The target was a YlxR domain-containing protein.

Target sequence: MRTCVGCRVRAADSELLRVVLVGGDVVPDPRRRMPGRGAWLHPDERCLAKAEKRRAFPRALRAGGAVGVDALRAVLAGGADTGGGIGAGSSRAVEGNRKQVDPS

Starting nanobody (VHH) binder, numbered sequentially along the chain: EVQLVESGGGVVQPGRSLRLSCAASGFTSDRSVTHWVRQAPGKGLEWIGNIDQDGKTNYNPSLKSLVTISRDDSTNTLYLQMNSLRAEDTAIYYCAKIVIYRDSSGRRIFSFYWGKGTLVTVSS

Folding the sequences together gives this model.
């Protein structure tokens, strides 16, 4: 269980997108393999907006000041169309191509 | 079927340039962001940058002067141009997409797609 830094609701780790700070920008880390302190966010623009309003990212990520969120916002804004809801329950633990193994 | 295929890797001498390609197929939405990441031997995953569907790019500041991400919408191909390559740029390079859906209850969820990578070796 992790807490979304936007809405402050606890959720399963699988429901939240890990984000990290890279050079003053908040970037998504969906594989949870990027180094550094992480924060957790619902993949939803509303939660991003709440996190920005409360300045949650600088505190959660131990930044020295304000942080940029353009990279993260682009991901959340660029999401797939919800109109195709049939079949939307696809597995969330997806690796790359289905016939490939994850390099370790 | 959704597929991401990286290509263009190989052995290059230090100081040279290399352009990597990422071919995407099977995606039904044009509203997605594609990332470049890399993993050097024995290291964690390093974010290089991304490009959104409007063509806006964001870069890891430590790499910003060395790399350029671009996209050709007519071929659905993403590029990573790398210049002035150094031995520390030896890594497997991946493109990745995060695609956001709504589940049957209307909640936003994400899927993560990842290619098998293309190896770049910078060696004299």
């Amino acid at each position: 269980m992790r807490t979304c830094v936007g809405c402050r609701v606890r959720a399963a780790d699988s429901e939240l997108l890990r984000v990290v700070l890279v050079g003053g920008d908040v970037v998504p880390d969906p594989r949870r393999r990027m180094p550094g302190r992480g924060a957790w966010l619902h993949p939803d623009e509303r939660c991003l907006a709440k996190a920005e309003k409360r300045r949650a990212f600088p505190r959660a990520l131990r930044a020295g000041g304000a942080v940029g969120v353009d990279a993260l916002r682009a991901v959340l804004a660029g999401g797939a169309d919800t109109g195709g809801g049939i079949g939307a329950g696809s597995s969330r633990a997806v690796e790359g191509n289905r016939k490939q193994v994850d390099p370790s | 079927e959704v597929q991401l295929v990286e290509s263009g890797g190989g052995v290059v001498q230090p100081g040279r340039s290399l352009r990597l390609s990422c071919a995407a197929s099977g995606f039904t939405s044009d509203r997605s962001v594609t990332h470049w990441v890399r993993q050097a031997p024995g290291k964690g995953l390093e974010w290089i940058g991304n490009i959104d569907q409007d063509g806006k790019t964001n870069y890891n500041p430590s790499l910003k002067s060395l790399v350029t991400i671009s996209r050709d919408d007519s071929t659905n191909t993403l590029y990573l141009q790398m210049n002035s390559l150094r031995a520390e740029d030896t890594a497997i390079y991946y493109c990745a997409k995060i695609v956001i859906y709504r589940d049957s209850s209307g909640r936003r969820i994400f899927s993560f797609y990842w290619g098998k990578g293309t190896l770049v070796t910078v060696s004299s």

All structures and outcomes described here were computational predictions, and none came from a binding assay.

The first step, Val33Gly+Tyr113Glu, was far inferior to the starting design by the score. In the starting binder, Val33 of CDR1 had rested against Ala74 and Val75 on a target helix, and Tyr113 of CDR3 against target Val94. The variant could not be placed reliably on the target. Both mutations removed nonpolar surface from hydrophobic contacts, which may explain the result, although their effects were not separated.

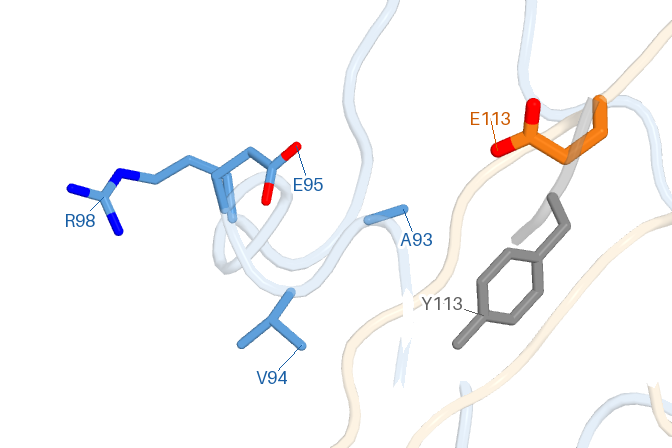
Tyr113Glu near target Ala93, Val94, Glu95 and Arg98, with the old side chain in gray, the new one in orange and target residues in blue. Here and below, any dashes link polar atoms that lie close in one sampled model; the text counts only contacts that most of the models share.

Asn58Tyr, in CDR2, was far superior by the score and became the best design so far. The asparagine had touched only target Ala71, whereas the tyrosine lay across Asp70, Ala71 and Ala74. The binder shifted, losing the salt bridge from its Lys56 to target Asp70 and bringing its Arg108 against target Ala80. Alanines leave a helix face open to a broad side chain, and covering this one with a ring probably outweighed the lost charge pair.

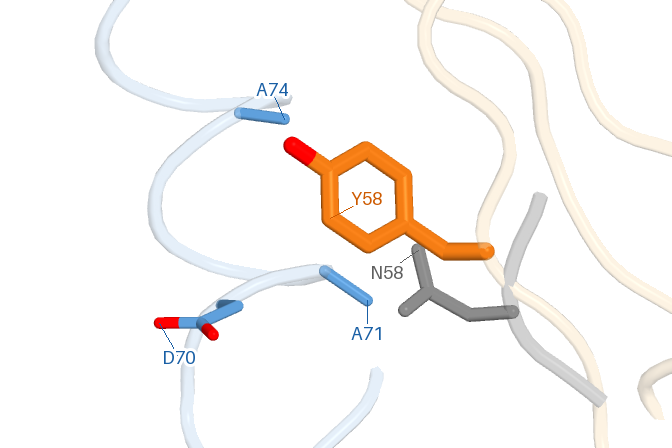
Asn58Tyr beside target Asp70, Ala71 and Ala74.

Made on this Tyr58 design, Val33Ile+Ile100Asp proved far inferior by the score. Binder Val33 had contacted target Ala74 and Val75, while Ile100 of CDR3 had sat among target Pro43, Val75, Leu76 and Gly79. No dependable model of the new complex emerged. Burying a carboxylate in such nonpolar surroundings was a likely cost, but the extra carbon at position 33 may also have crowded the helix.

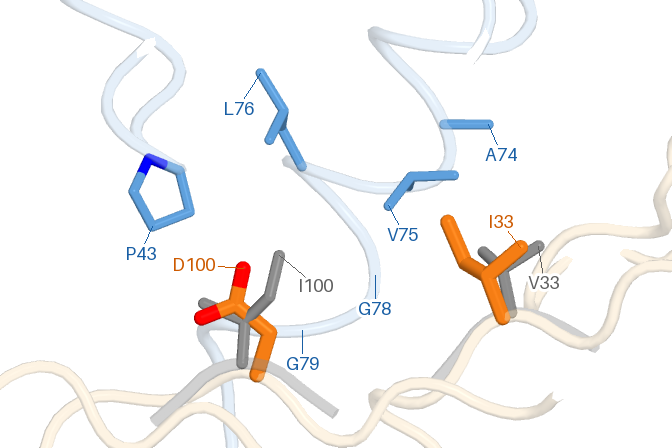
Val33Ile+Ile100Asp laid onto the earlier design's pose, with target Pro43, Ala74, Val75, Leu76 and Gly79.

The next step, Val33Tyr+Phe110Tyr, was inferior by the score and was not kept. Binder Tyr33 still met target Ala74 and Val75. In CDR3, Phe110 had packed against target Leu16, Leu17 and Pro43; Tyr110 retained the latter two and formed a hydrogen bond to the Leu16 backbone. The binder moved, and its Arg108 left target Ala80. The new bond apparently did not repay the cost of greater bulk at position 33, a partly buried hydroxyl at 110, or both.

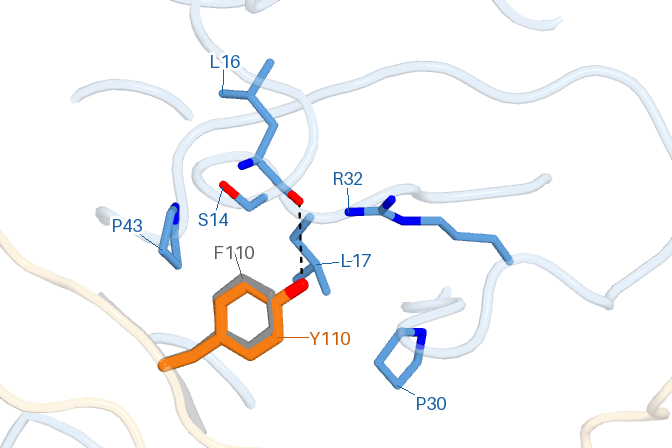
Phe110Tyr near target Leu16, Leu17, Pro30 and Pro43, with the old binder laid onto the new pose.

By the score, Ile98Thr+Phe110Gly was far inferior to the best design so far. Ile98 of CDR3 had bridged target Pro28, Pro30 and Val75, and binder Phe110 had covered target Leu16, Leu17 and Pro43. The variant's position on the target was uncertain. A smaller, polar threonine and the loss of a whole ring presumably stripped much of the hydrophobic surface from CDR3, and glycine may also have loosened the loop.

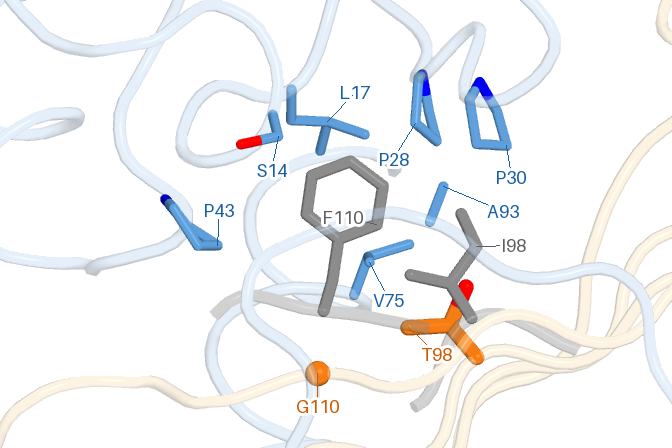
Ile98Thr+Phe110Gly laid onto the earlier design's pose, with target Leu17, Pro28, Pro30, Pro43 and Val75.

Tyr101Asn+Phe110Ile was also far inferior by the score. Tyr101 of CDR3 had lain against Gly85, Ile86 and Ala88 in a glycine-rich stretch of the target. With both rings replaced, the prediction gave no trustworthy arrangement of the two chains. Isoleucine kept position 110 hydrophobic, but its branched shape may have fitted target Leu17 and Pro43 poorly; the smaller, polar Asn101 could equally have been responsible.

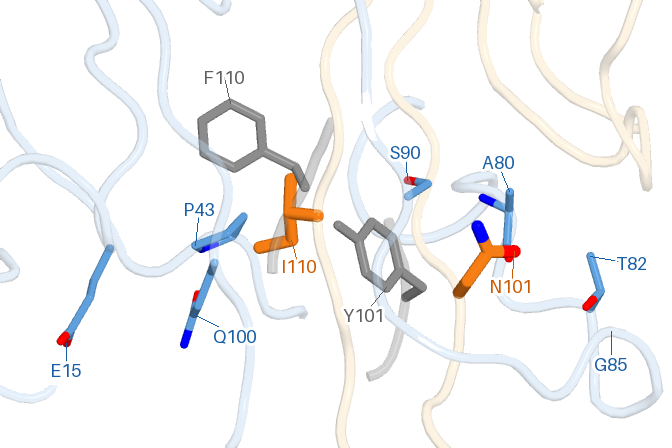
Tyr101Asn+Phe110Ile with target Glu15, Pro43, Ala80, Gly85 and Ser90.

Tyr58Phe was about level with the best design so far by the score, and Tyr58 was retained. In a shifted pose, the phenylalanine kept its contacts with target Asp70 and Ala71 but no longer reached Ala74. Because this mutation removed only the hydroxyl, it suggested that the ring supplied most of the predicted benefit of tyrosine.

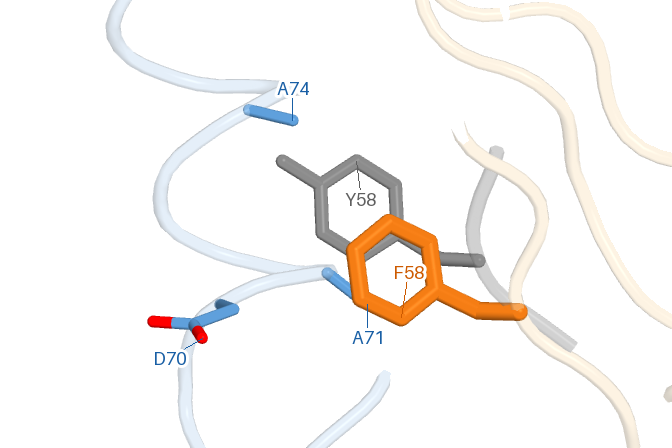
Tyr58Phe beside target Asp70, Ala71 and Ala74.

The single CDR2 mutation Asp52Lys gave a variant that was far inferior by the score. The aspartate had only grazed target Ala74, and the lysine variant could not be positioned with confidence, so the contacts did not explain the size of the loss. A longer side chain of opposite charge might have disturbed CDR2 itself.

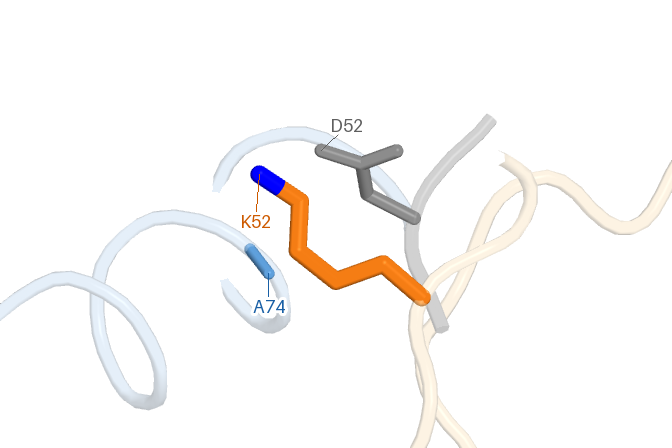
Asp52Lys near target Ala74.

With Ser32His+Tyr58Thr, the design was again far inferior by the score. Ser32 of CDR1 had made only marginal contact with target Gly78, while binder Tyr58 had spanned target Asp70, Ala71 and Ala74. The new contacts could not be assigned reliably. Threonine was probably too short to cover the helix as a ring did, though a bulkier residue at position 32 may have contributed.

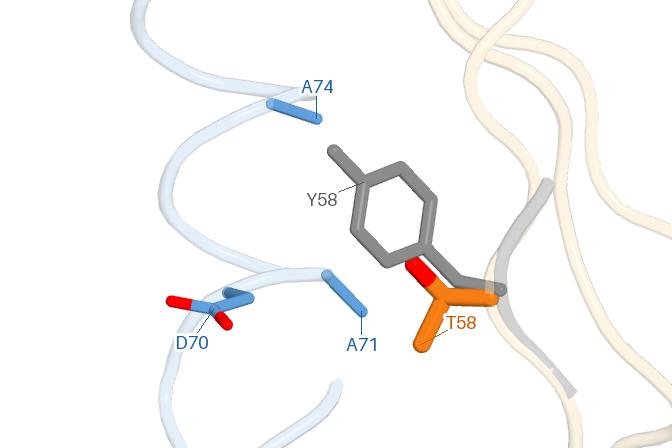
Tyr58Thr laid onto the earlier design's pose, with target Asp70, Ala71 and Ala74.

Arg108Met+Ile109Tyr, in CDR3, left the score essentially unchanged and was not carried forward. Arg108 had hydrogen-bonded to the backbone of target Pro43 and lain against Pro43, Asp44 and Ala80; methionine kept only the packing with Pro43 and Asp44. Binder position 109 stayed peripheral, brushing target Pro43 and Ser90 before, and Pro43 and Arg98 after. As the pose changed, binder Tyr58 lost target Ala74 and binder Ile100 lost target Val75. The charge and hydrogen bond of Arg108 thus appeared dispensable, at least alongside Tyr109.

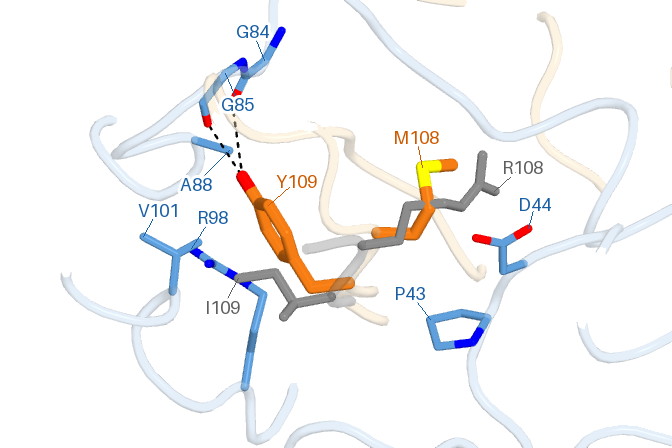
Arg108Met+Ile109Tyr with target Pro43, Asp44 and Arg98.

A step combining Arg31Glu+Tyr101Thr came out far inferior by the score. The binder's Arg31, in CDR1, had been in light contact with target Gly78, Gly79 and Asp81, and its Tyr101 had covered target Gly85, Ile86 and Ala88. No convincing bound pose was obtained. Repulsion between the new glutamate and target Asp81 was one plausible cause, and loss of the ring at position 101 was another.

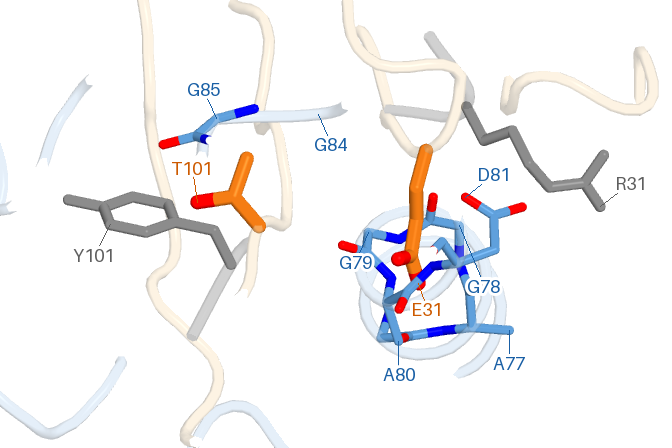
Arg31Glu+Tyr101Thr laid onto the earlier design's pose, with target Gly78, Gly79, Asp81, Gly85 and Ile86.

Tyr58His was inferior by the score to the best design so far. Histidine contacted target Asp70 and Ala71 but not Ala74, and the accompanying shift separated binder Ile100 from target Val75 and binder Arg108 from target Ala80. Phenylalanine had given up Ala74 without penalty, so that loss alone was an unlikely cause. The smaller, more polar imidazole more probably made a poorer cover for the helix than a six-membered ring.

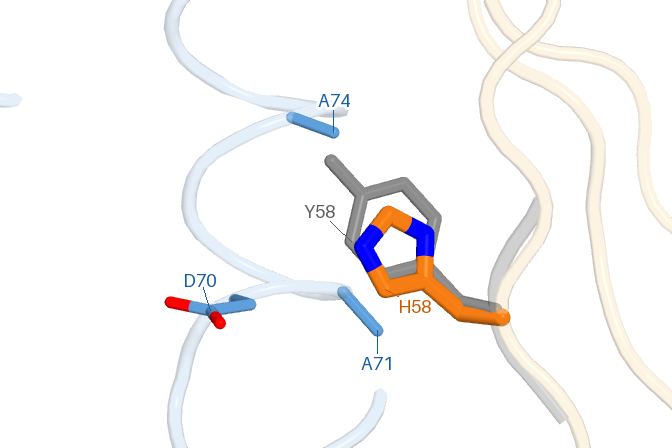
Tyr58His beside target Asp70, Ala71 and Ala74.

Gln53Asp+Tyr101Arg followed and was far inferior by the score. Gln53 of CDR2 had only skirted target Ala74 and Gly78, and the modelled variant complex was too uncertain to interpret. A flexible, charged arginine may have been a poor substitute for the ring against target Gly85, Ile86 and Ala88. Asparagine, threonine and arginine at position 101 had each accompanied a large loss, but always with a second mutation, so the importance of Tyr101 remained an inference.

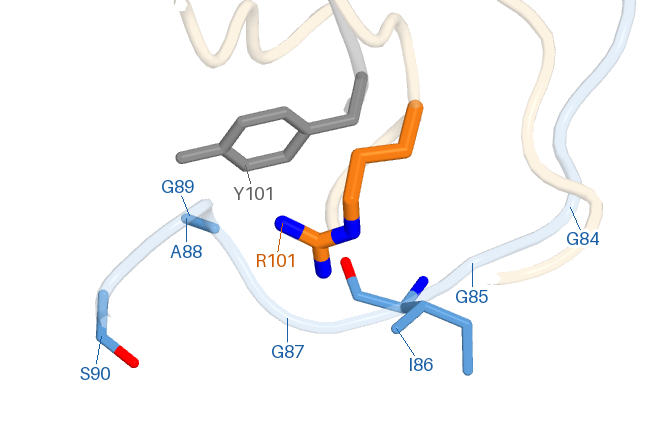
Tyr101Arg beside the target stretch from Gly84 to Ser90.

Val33Thr+Phe112Asp was far superior by the score and replaced the Tyr58 design as the best design so far. Threonine, close to valine in shape, kept the contacts with target Ala74 and Val75. Phe112 of CDR3 had leaned on target Pro30 and Arg31, whereas Asp112 packed only against Pro30. In the adjusted pose, the binder's framework Val37 gained target Met34, its Leu45 lost target Arg31, and its Arg108 lost both the Pro43 hydrogen bond and the Ala80 contact. A negative charge near target Arg31 may have been favorable, but no salt bridge was seen at this step, and neither mutation was tested alone.

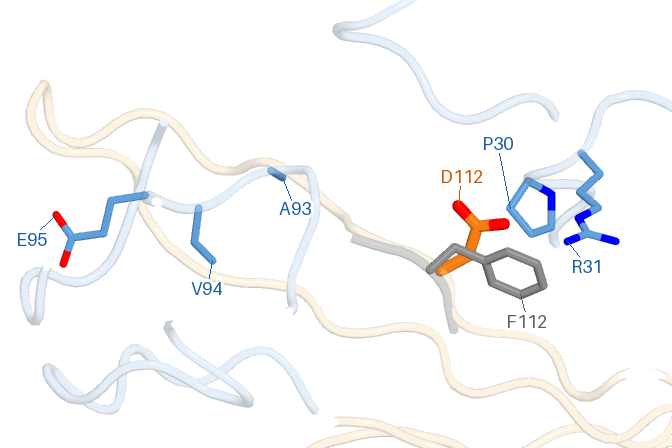
Phe112Asp with target Pro30, Arg31 and Val94.

On this new background, Gln53Asn+Tyr58Asn was far inferior by the score. Binder Gln53 had scarcely reached target Gly78, while Tyr58 had still covered target Asp70, Ala71 and Ala74. The variant had no well-defined placement. Because it reversed the earlier Asn58Tyr mutation, whose effect had been large on its own, loss of the ring was the likelier cause.

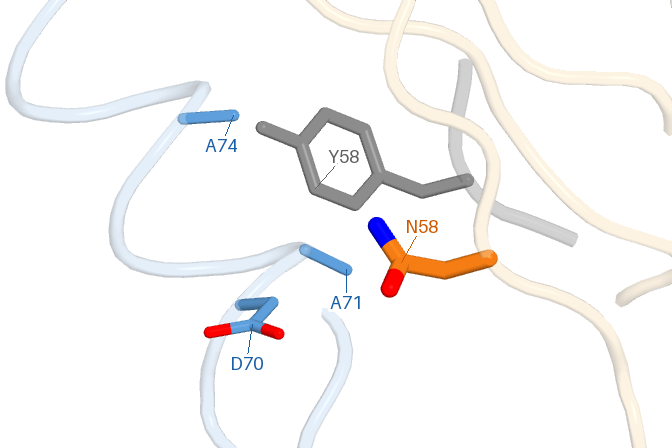
Tyr58Asn beside target Asp70, Ala71 and Ala74.

The CDR1 pair Arg31Met+Thr33Leu was far inferior by the score as well. Binder Arg31 had lightly touched target Gly78 and Gly79, and methionine made no consistent contact. Leu33 kept target Ala74 and Val75 and added Gly78, but the binder moved. Although its Arg108 regained the hydrogen bond to target Pro43, its His35 lost target Pro28 and its Leu45 lost a backbone hydrogen bond with target Arg33. The longer leucine may have wedged the binder away from these contacts, consistent with the losses that accompanied isoleucine and tyrosine at position 33.

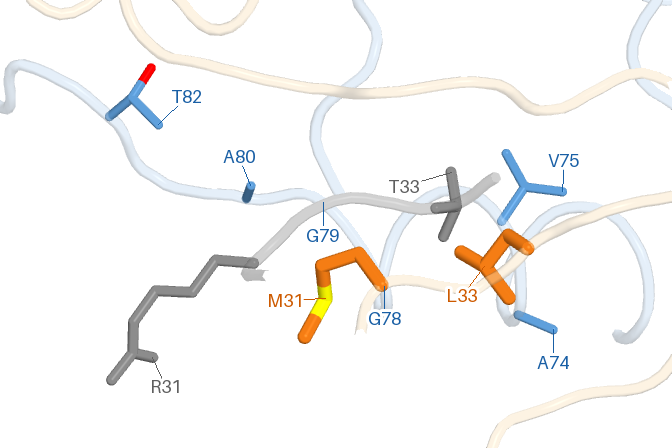
Arg31Met+Thr33Leu with target Ala74, Val75, Gly78 and Gly79.

Asn50Leu+Asp103Thr was superior by the score and was kept. Asn50 of CDR2 had been at the edge of contact with target Ala71 and Val75, whereas leucine packed directly against Ala71. In CDR3, Asp103 had glanced off target Asp102, and threonine had no stable partner. A change in pose cost the contacts of binder Trp47 with target Val22 and binder Ile100 with target Val75, along with the salt bridge from binder Arg107 to target Glu15. Better nonpolar packing on the helix, relief of repulsion between the aspartates, or both could have outweighed these losses.

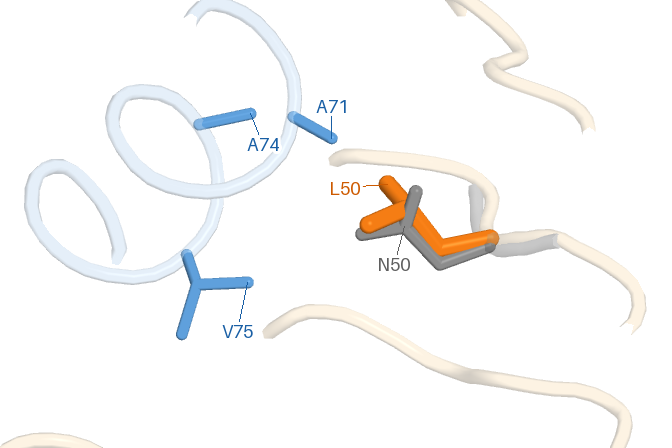
Asn50Leu beside target Ala71, Ala74 and Val75.

The best design overall carried Val33Thr+Asn50Leu+Asn58Tyr+Asp103Thr+Phe112Asp and was far superior to the start by the score. Its interface was predicted with confidence and included a salt bridge between binder Asp112 and target Arg31.

Final sequence: EVQLVESGGGVVQPGRSLRLSCAASGFTSDRSTTHWVRQAPGKGLEWIGLIDQDGKTYYNPSLKSLVTISRDDSTNTLYLQMNSLRAEDTAIYYCAKIVIYRTSSGRRIFSDYWGKGTLVTVSS

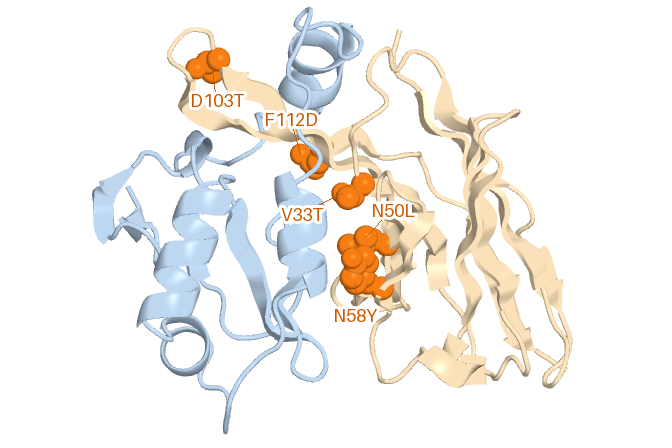
The final complex, with the target in pale blue, the binder in pale orange and side chains that differ from the start as orange spheres.

Taken together, the predictions favored a binder that covered the target helix from Asp70 to Leu76 with closely fitting, largely nonpolar side chains. The clearest preference was for tyrosine or phenylalanine at binder position 58. Paired mutations also pointed to leucine at 50 and a compact, branched threonine or valine at 33. In CDR3, the favored designs kept hydrophobic Ile98 against target Pro28, Pro30 and Val75, Ile100 against target Leu76, and Phe110 against target Leu17 and Pro43. The best also retained Tyr101 and placed an acidic residue at 112, beside target Arg31, while arginine and methionine had both been tolerated at 108. Binder His35, Val37, Leu45, Trp47, Asn60, Pro61 and Trp114 completed the modelled interface along the target segment from Val22 to Met34, but were never varied.

The predictions disfavored smaller, polar residues at binder position 58 and lysine at 52. With less certainty, because the mutations came in pairs, they also argued against glycine or larger residues at 33, polar or charged replacements at 98 and 100, and replacing the binder's Arg31, Tyr101 or Phe110. Well-fitted nonpolar packing generally appeared to matter more to predicted binding than preserving any one salt bridge or hydrogen bond.